# A helical minibinder on a DUF4426 domain

The binder covered a surface of mixed character on a DUF4426 domain-containing protein from Xanthomonadaceae: strands bearing charged and hydrophobic side chains, flanked by loops and a short helical region. The first helix of the 91-residue binder lay across it. All structures and binding effects described here came from computation, not experiment.

Target: MKTLSLALLLALSLTACGQEAPRPATPLGQNAPSQAARATLGDMQLEARLVRSSDLSEAITRQYGVNRDADNWLLLLSPRSAAGDAIPVEGLHLQARAASLAESMKPLTLRRIDSAGFSDWIAEIQASAPTTLQLEIDARRDTASAQLRFSRDLPKR

Starting binder: SEEAEEVNMRLKSKERLAKDQKKFIEIAEEADDEEELVRKLKEHFKKVEKSMKEEGYTNPKYINPEKSFIRELLEAVLGEEEAEKRFKEIV

This is the structural model for those sequences.
């Protein structure tokens, strides 16, 4: 038992998935309120959610260093399998941009957060509600690429 | 909002899973024999199930990663055949 934990950790982390690069499948954007925006990249479903940071629990915002100002919003990007399970993210590259209405798209700083074999990316966006926020995420892995574009109406609190 | 609660639960469930995985590993590291391993894993898994139900994590997508981790842990410690037998006793 005493030598198990090193071998166990290695065994649990050794999931390799060699897969021929799938062709991109790119939804042109989703504008439905309170619904995740989705794009497909091969066997991966990339989900995007946008929330007011102060609506998250204090434990969560403290854990991930998220600002709770009323004008701070959190973009959460979650790559998952079609079934909603964790999926390998090796070689995945994400870029995100956002703009308020009538402004130029600005790059967002994405931070990767890993826990228990699940990977997510978060970005904080400063935007004064009410406004409409336009979002654009580029995803690339191997030779496949996908783009996720959507908008969200940000209500005043 | 419903979206904020979904994000809360997704992130909280990941942190819960990470904490539970650490505990399951500690049990495996500290157990003196297979019977103690199985007994302690079962005991802790019951606590995880109860806690998840009490906190509203009732969708199987939250408990299933816990079960999968226990199966993988047992496979690493006991081999596939014995792990499958003992997994049924725990979960």
């Amino acid at each position: 038992m005493k030598t198990l934990s090193l071998a166990l950790l290695l065994a649990l982390s050794l999931t390799a998935c060699g897969q021929e690069a799938p062709r991109p499948a790119t939804p042109l954007g989703q504008n439905a309120p309170s619904q995740a925006a989705r794009a497909t990249l091969g066997d991966m479903q990339l989900e995007a959610r946008l929330v007011r940071s102060s609506d998250l629990s204090e434990a969560i915002t403290r854990q991930y260093g998220v600002n709770r100002d009323a004008d701070n919003w959190l973009l959460l990007l979650s790559p998952r399998s079609a079934a909603g399970d964790a999926i390998p993210v090796e070689g995945l590259h994400l870029q995100a941009r956002a703009a308020s209405l009538a402004e130029s798209m600005k790059p967002l700083t994405l931070r990767r957060i890993d826990s228990a074999g699940f990977s997510d990316w978060i970005a904080e966006i400063q935007a004064s509600a009410p406004t409409t926020l336009q979002l654009e995420i580029d995803a690339r892995r191997d030779t496949a690429s996908a783009q996720l574009r959507f908008s969200r109406d940000l209500p005043k609190r | 909002s419903e979206e904020a609660e979904e994000v809360n639960m997704r992130l909280k469930s990941k942190e819960r899973l990470a904490k539970d995985q650490k505990k399951f590993i500690e049990i495996a590291e500290e157990a003196d024999d297979e019977e103690e391993l199985v007994r302690k894993l079962k005991e802790h898994f019951k606590k995880v199930e109860k806690s998840m139900k009490e906190e509203g994590y009732t969708n199987p997508k939250y408990i299933n990663p816990e079960k999968s981790f226990i199966r993988e842990l047992l496979e690493a410690v006991l081999g596939e055949e014995e792990a499958e037998k003992r997994f049924k006793e725990i979960v």

Each mutant was built on the best design so far and compared with it. All edits were in the binder.

## Along the first helix

The first mutant combined K14A and Q21H. K14 had formed a salt bridge with target D120, hydrogen-bonded to I113 and S115, and packed on F118; Q21 had rested on target A116. The pair was computed to be unfavorable. H21 still met A116, but A14 only grazed the target, suggesting that alanine was too short.

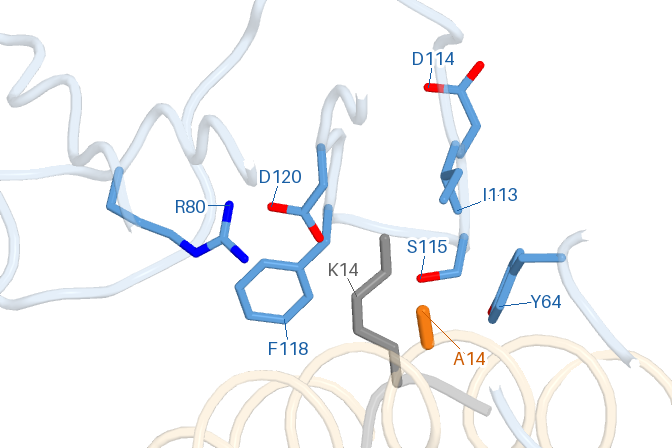
K14A near target S115, F118 and D120, with the old side chain gray, the new one orange and target residues blue. Only one of the repeated predictions is pictured each time, with dashes for its possible hydrogen bonds; only those that persist from model to model count as bonds in the text.

V7Y and R10Q replaced a valine lying on target R49, V51, L56 and L76, and an arginine paired with target E47 but close to the positive R49 and R80. Predicted binding hardly changed. In a shifted pose, Y7 hydrogen-bonded to target Y64 and D120, and Q10 to R80, perhaps offsetting the lost salt bridge.

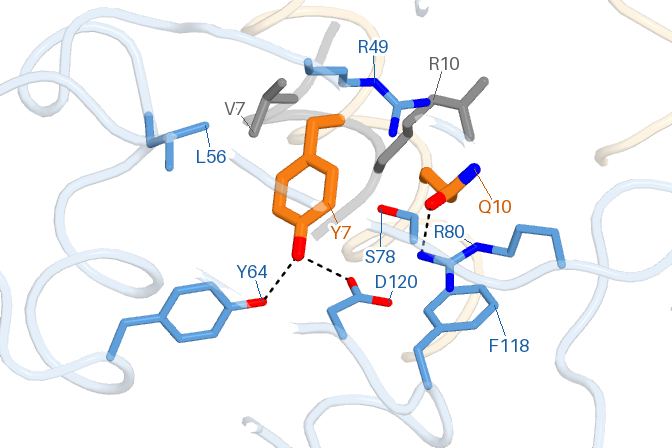
V7Y and R10Q among target R49, Y64, R80 and D120.

Next came L11V, A18R, L37S and F69P. L11 had packed against target I60 and Y64, and F69 against target L12; the other two barely reached the target. This mutant was far less likely to bind, by the model, and had no reliable placement. A shortened hydrophobic contact or a helical proline could have been responsible.

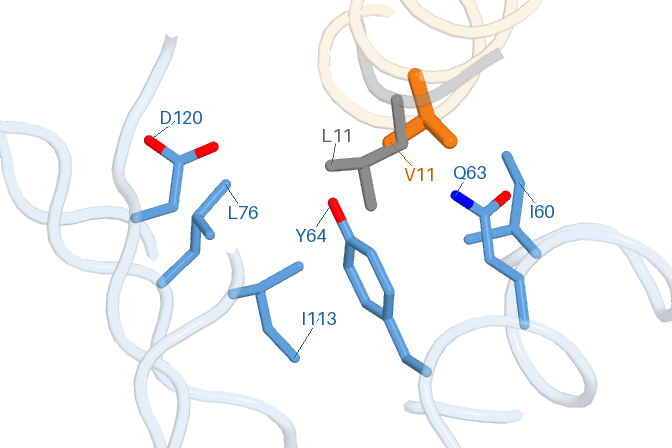
L11V beside target I60, Q63 and Y64.

E3Y, R10W, K12R and A28M altered the partners of target R49, E47 and I60, respectively, and an alanine near the target's N-terminus. The computed effect was neutral. The binder shifted, placing Y3 on target P33–Q35 and W10 on R80 and F118, while R12 stayed on I60. Aromatic packing may have compensated for the missing salt bridges.

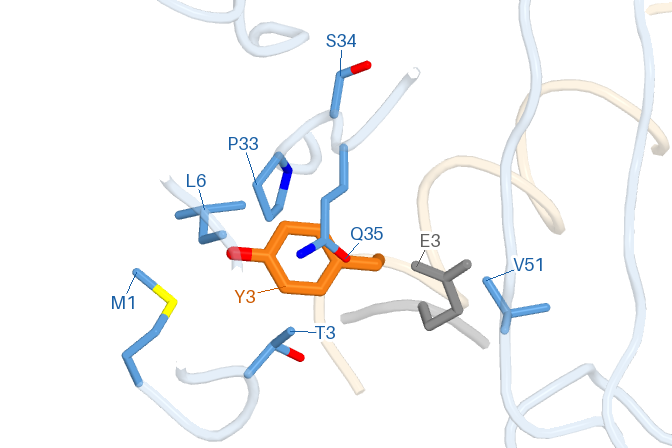
E3Y near target P33, S34 and Q35, with the old binder laid onto the new pose.

## The flanks of the interface

E15S came with D33K, E34K and E72P. E15 had contacted target Q63 and Y64, E72 had lain on target L12, and D33 and E34 had brushed target M1. The model rated the set unfavorable. S15 hydrogen-bonded to Q63, the other three lost steady contact, and the pose moved, taking binder K14 off target F118. Proline may have distorted the third helix.

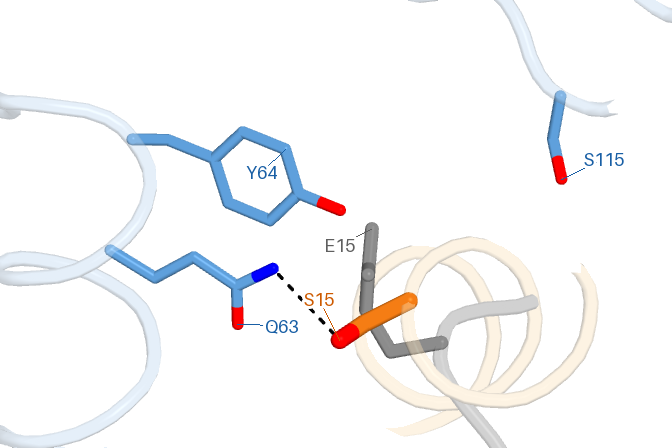
E15S beside target Q63 and Y64.

L17I and A31V changed a leucine on target A116 and F118 and an alanine skimming target M1. Binding was predicted to stay about the same. I17 kept only A116, so the F118 contact seemed dispensable at this position.

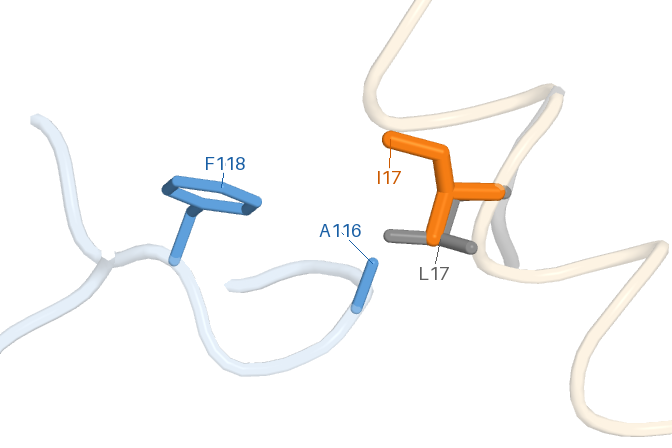
L17I beside target A116 and F118.

E15S returned with V77I, at a valine that had touched target M1 and L4. The model saw little difference. S15 again hydrogen-bonded to target Q63, and I77 retained M1. The earlier setback with E15S therefore probably involved its companion edits.

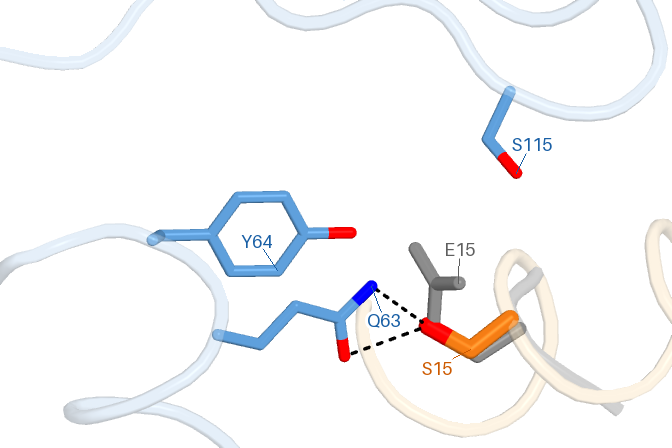
E15S with target Q63, Y64 and S115.

A18S and Q21N both lay by target A116, which A18 had grazed and Q21 had packed against. Together they made binding less likely, by the model. S18 had no steady contact, N21 barely reached A116, and binder K14 left target F118. Looser packing along this edge was a plausible cause.

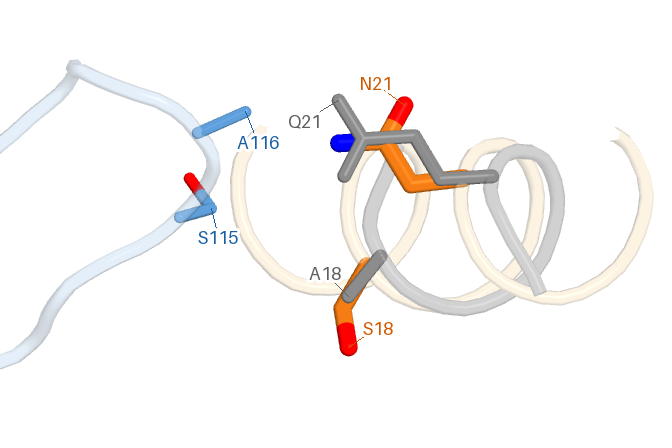
A18S and Q21N near target S115 and A116.

## Between the target's strands and helical region

E6R, N8E, K14R and E34A were tried together. E6 had packed on target R49, N8 had met L56 and the S57 backbone, K14 had engaged F118 and D120, and E34 had brushed M1. The outcome was computed to be neutral. R6 hydrogen-bonded to the target's S34 backbone, while E8 kept the S57 bond and R14 kept both F118 and D120, apparently preserving what mattered.

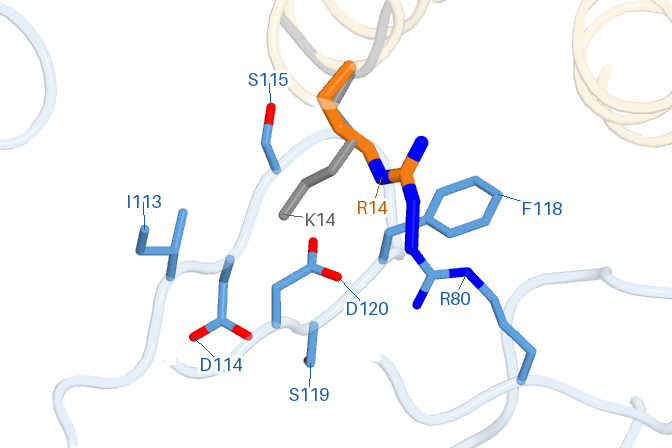
K14R among target R80, F118 and D120.

N8Q with K14R revisited the binder's links to target S57 and D120. This mutant was about as likely to bind, by the model. Q8 hydrogen-bonded to S57, and R14 paired with D120 while packing on F118, so the longer side chains seemed to do the same jobs.

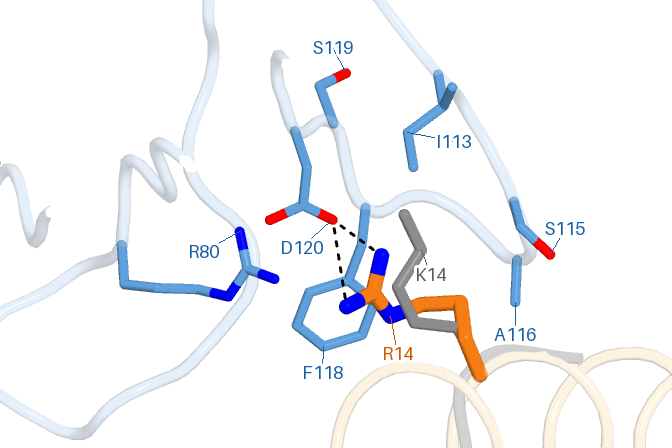
K14R with target S115, F118 and D120.

E3Q removed the charge that had paired with target R49, and L11F enlarged the residue on target I60 and Y64. The combination was computed to be favorable and became the best design so far. Q3 hydrogen-bonded to R49 and the target's S34 backbone, while F11 spread across target A59, I60, Q63 and Y64. The ring plausibly covered this patch more fully, although neither edit was tested alone.

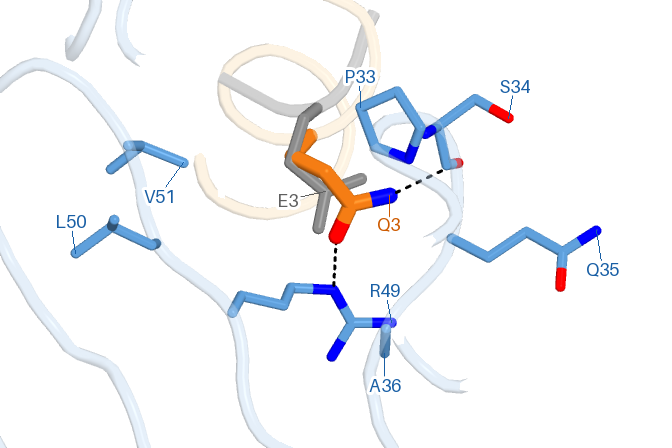
E3Q beside target S34, Q35 and R49.

On this new background came E6D, V7W, L17I and E29T. V7 had packed on target L56 and L76, and L17 on A116 and F118; E6 barely met R49, and E29 had no steady partner. The set was strongly unfavorable in the model, which found no dependable pose. Tryptophan may have been too bulky, though tyrosine had been accommodated there earlier.

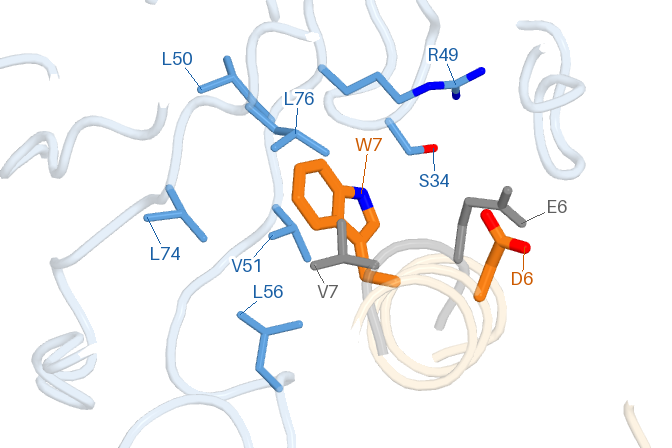
V7W and E6D near target R49, L56 and L76.

A4F, E6W, E29T and D33I replaced an alanine against target V51 and D55 and three acidic residues with little or no contact. Binding became much less likely, by the model, with no trustworthy pose. A ring in the alanine's close-fitting site may have crowded the target, but no edit was isolated.

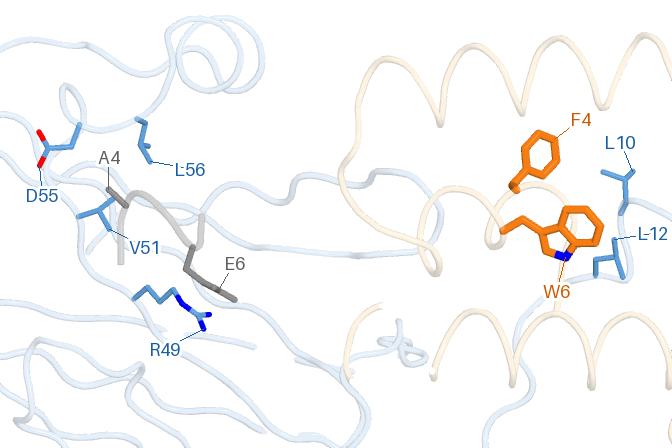
E6W and A4F near target R49, V51 and D55, with the mutant laid onto the earlier pose.

F11Y, L17A, A18V and V77I followed. F11 had covered the target's helical patch, L17 had met A116 and F118, A18 had grazed A116, and V77 no longer made steady contact. The computed result was sharply unfavorable, leaving the placement uncertain. Burying a hydroxyl at position 11 or losing bulk at 17 might explain it.

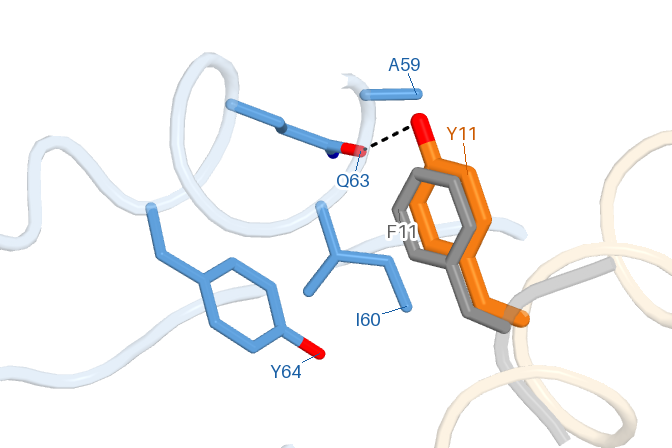
F11Y against target A59, I60, Q63 and Y64.

K14H and E26K changed the lysine on target F118 and D120 and a glutamate without steady contact. Predicted binding held level. H14 gave up the salt bridge but stayed on F118 and avoided the like-charge approach to target R80. Packing at position 14 thus appeared more important than charge.

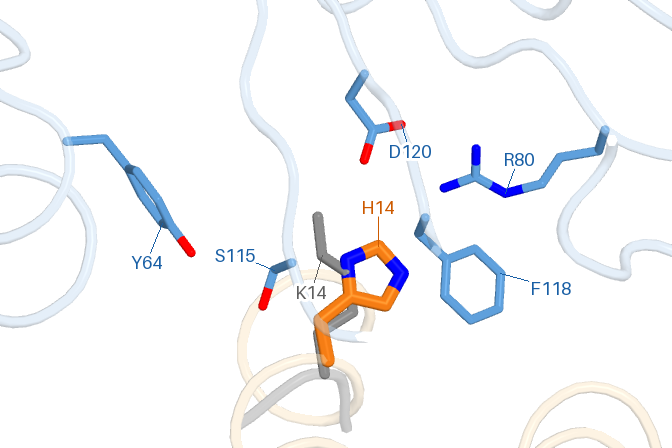
K14H among target R80, F118 and D120.

## The periphery and the third helix

Of the positions changed by E2D, E29L, F69M and A76P, only E2 had touched the target, lightly, at S34. The model judged this mutant far less likely to bind. The pose shifted, and binder F11 left target A59 and Q63 while gaining L76. Proline may have disturbed the third helix; the edited residues' contacts explained little.

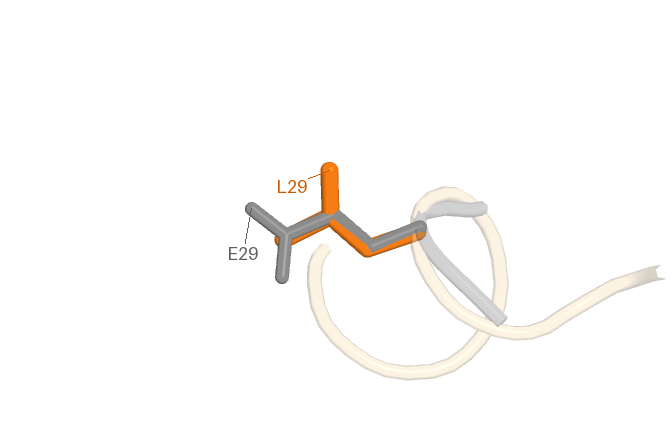
E29L, with the old binder laid onto the new pose and no target residue close enough to draw.

I25P, L37Q, K61E and L78I likewise involved little contact, with only K61 brushing target A83 and G84. These edits were computed to be favorable, and the mutant became the best design so far. Their own contacts were unchanged and did not explain the gain. Elsewhere, binder Q3 switched its hydrogen bonds to the backbone of target Q35 and L50, and binder Q21 gained one to the A116 backbone, hinting at subtly different seating.

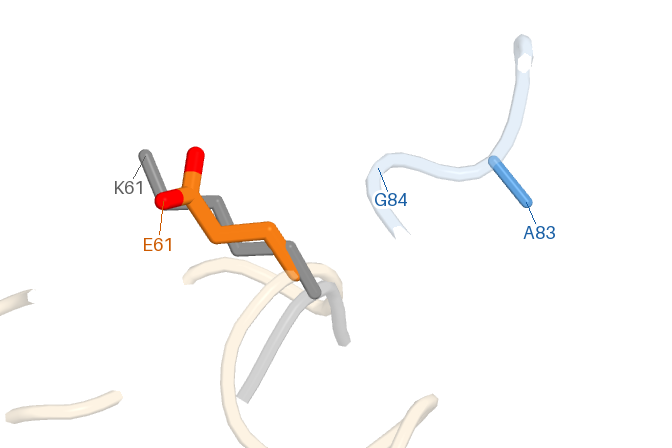
K61E near target A83 and G84.

N8M, F11E, E61V and S68E were then combined. N8 had hydrogen-bonded to target S57 and S68 to target D85; F11 had covered the helical patch, and E61 had skimmed A83 and G84. The set was computed to be highly unfavorable, and no credible pose emerged. Likely liabilities included a charge on the hydrophobic patch and a carboxylate facing D85.

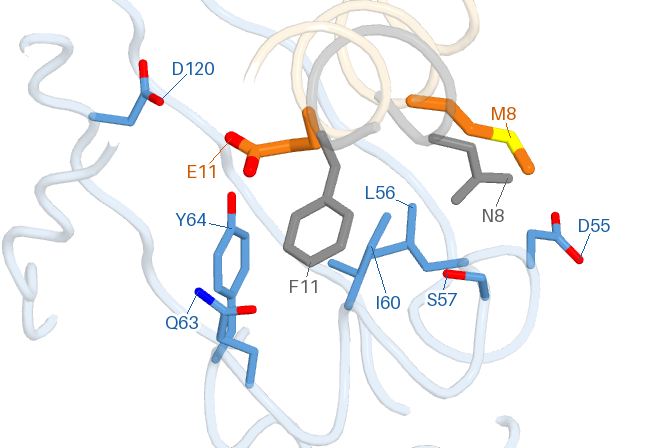
N8M and F11E near target S57, I60 and Y64, with the mutant laid onto the earlier pose.

## The whole interface

The best design overall carried E3Q, L11F, I25P, L37Q, K61E and L78I. By the model, it was far more likely to bind than the starting design, and its interface was predicted with confidence.

Final binder: SEQAEEVNMRFKSKERLAKDQKKFPEIAEEADDEEEQVRKLKEHFKKVEKSMKEEGYTNPEYINPEKSFIRELLEAVIGEEEAEKRFKEIV

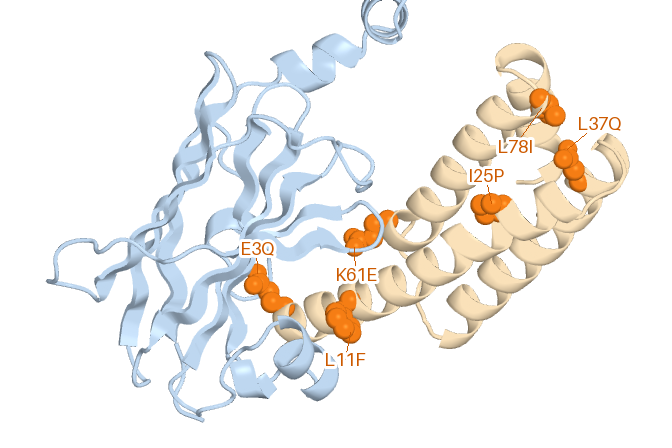
The final complex, with the target pale blue, the binder pale orange and side chains differing from the start as orange spheres.

The predictions favored a first helix with phenylalanine at 11 on target I60 and Y64, a small residue at 4 against V51, and valine at 7 on L56 and L76. Position 14 suited a side chain able to reach target F118, as lysine, arginine and histidine did, and 17 suited leucine or isoleucine beside A116. Around this core, the preferred design used glutamines at 3 and 21, asparagine at 8 and serine at 68 for hydrogen bonds, while position 10 tolerated varied chemistry.

Because edits came in groups, the cautions remained inferences. The predictions argued against valine, tyrosine or glutamate at 11, bulky rings at 4, tryptophan at 7, trimming 14 or 17 to alanine, shortening 21, and proline at 69, 72 or 76, although proline at 25 was accommodated.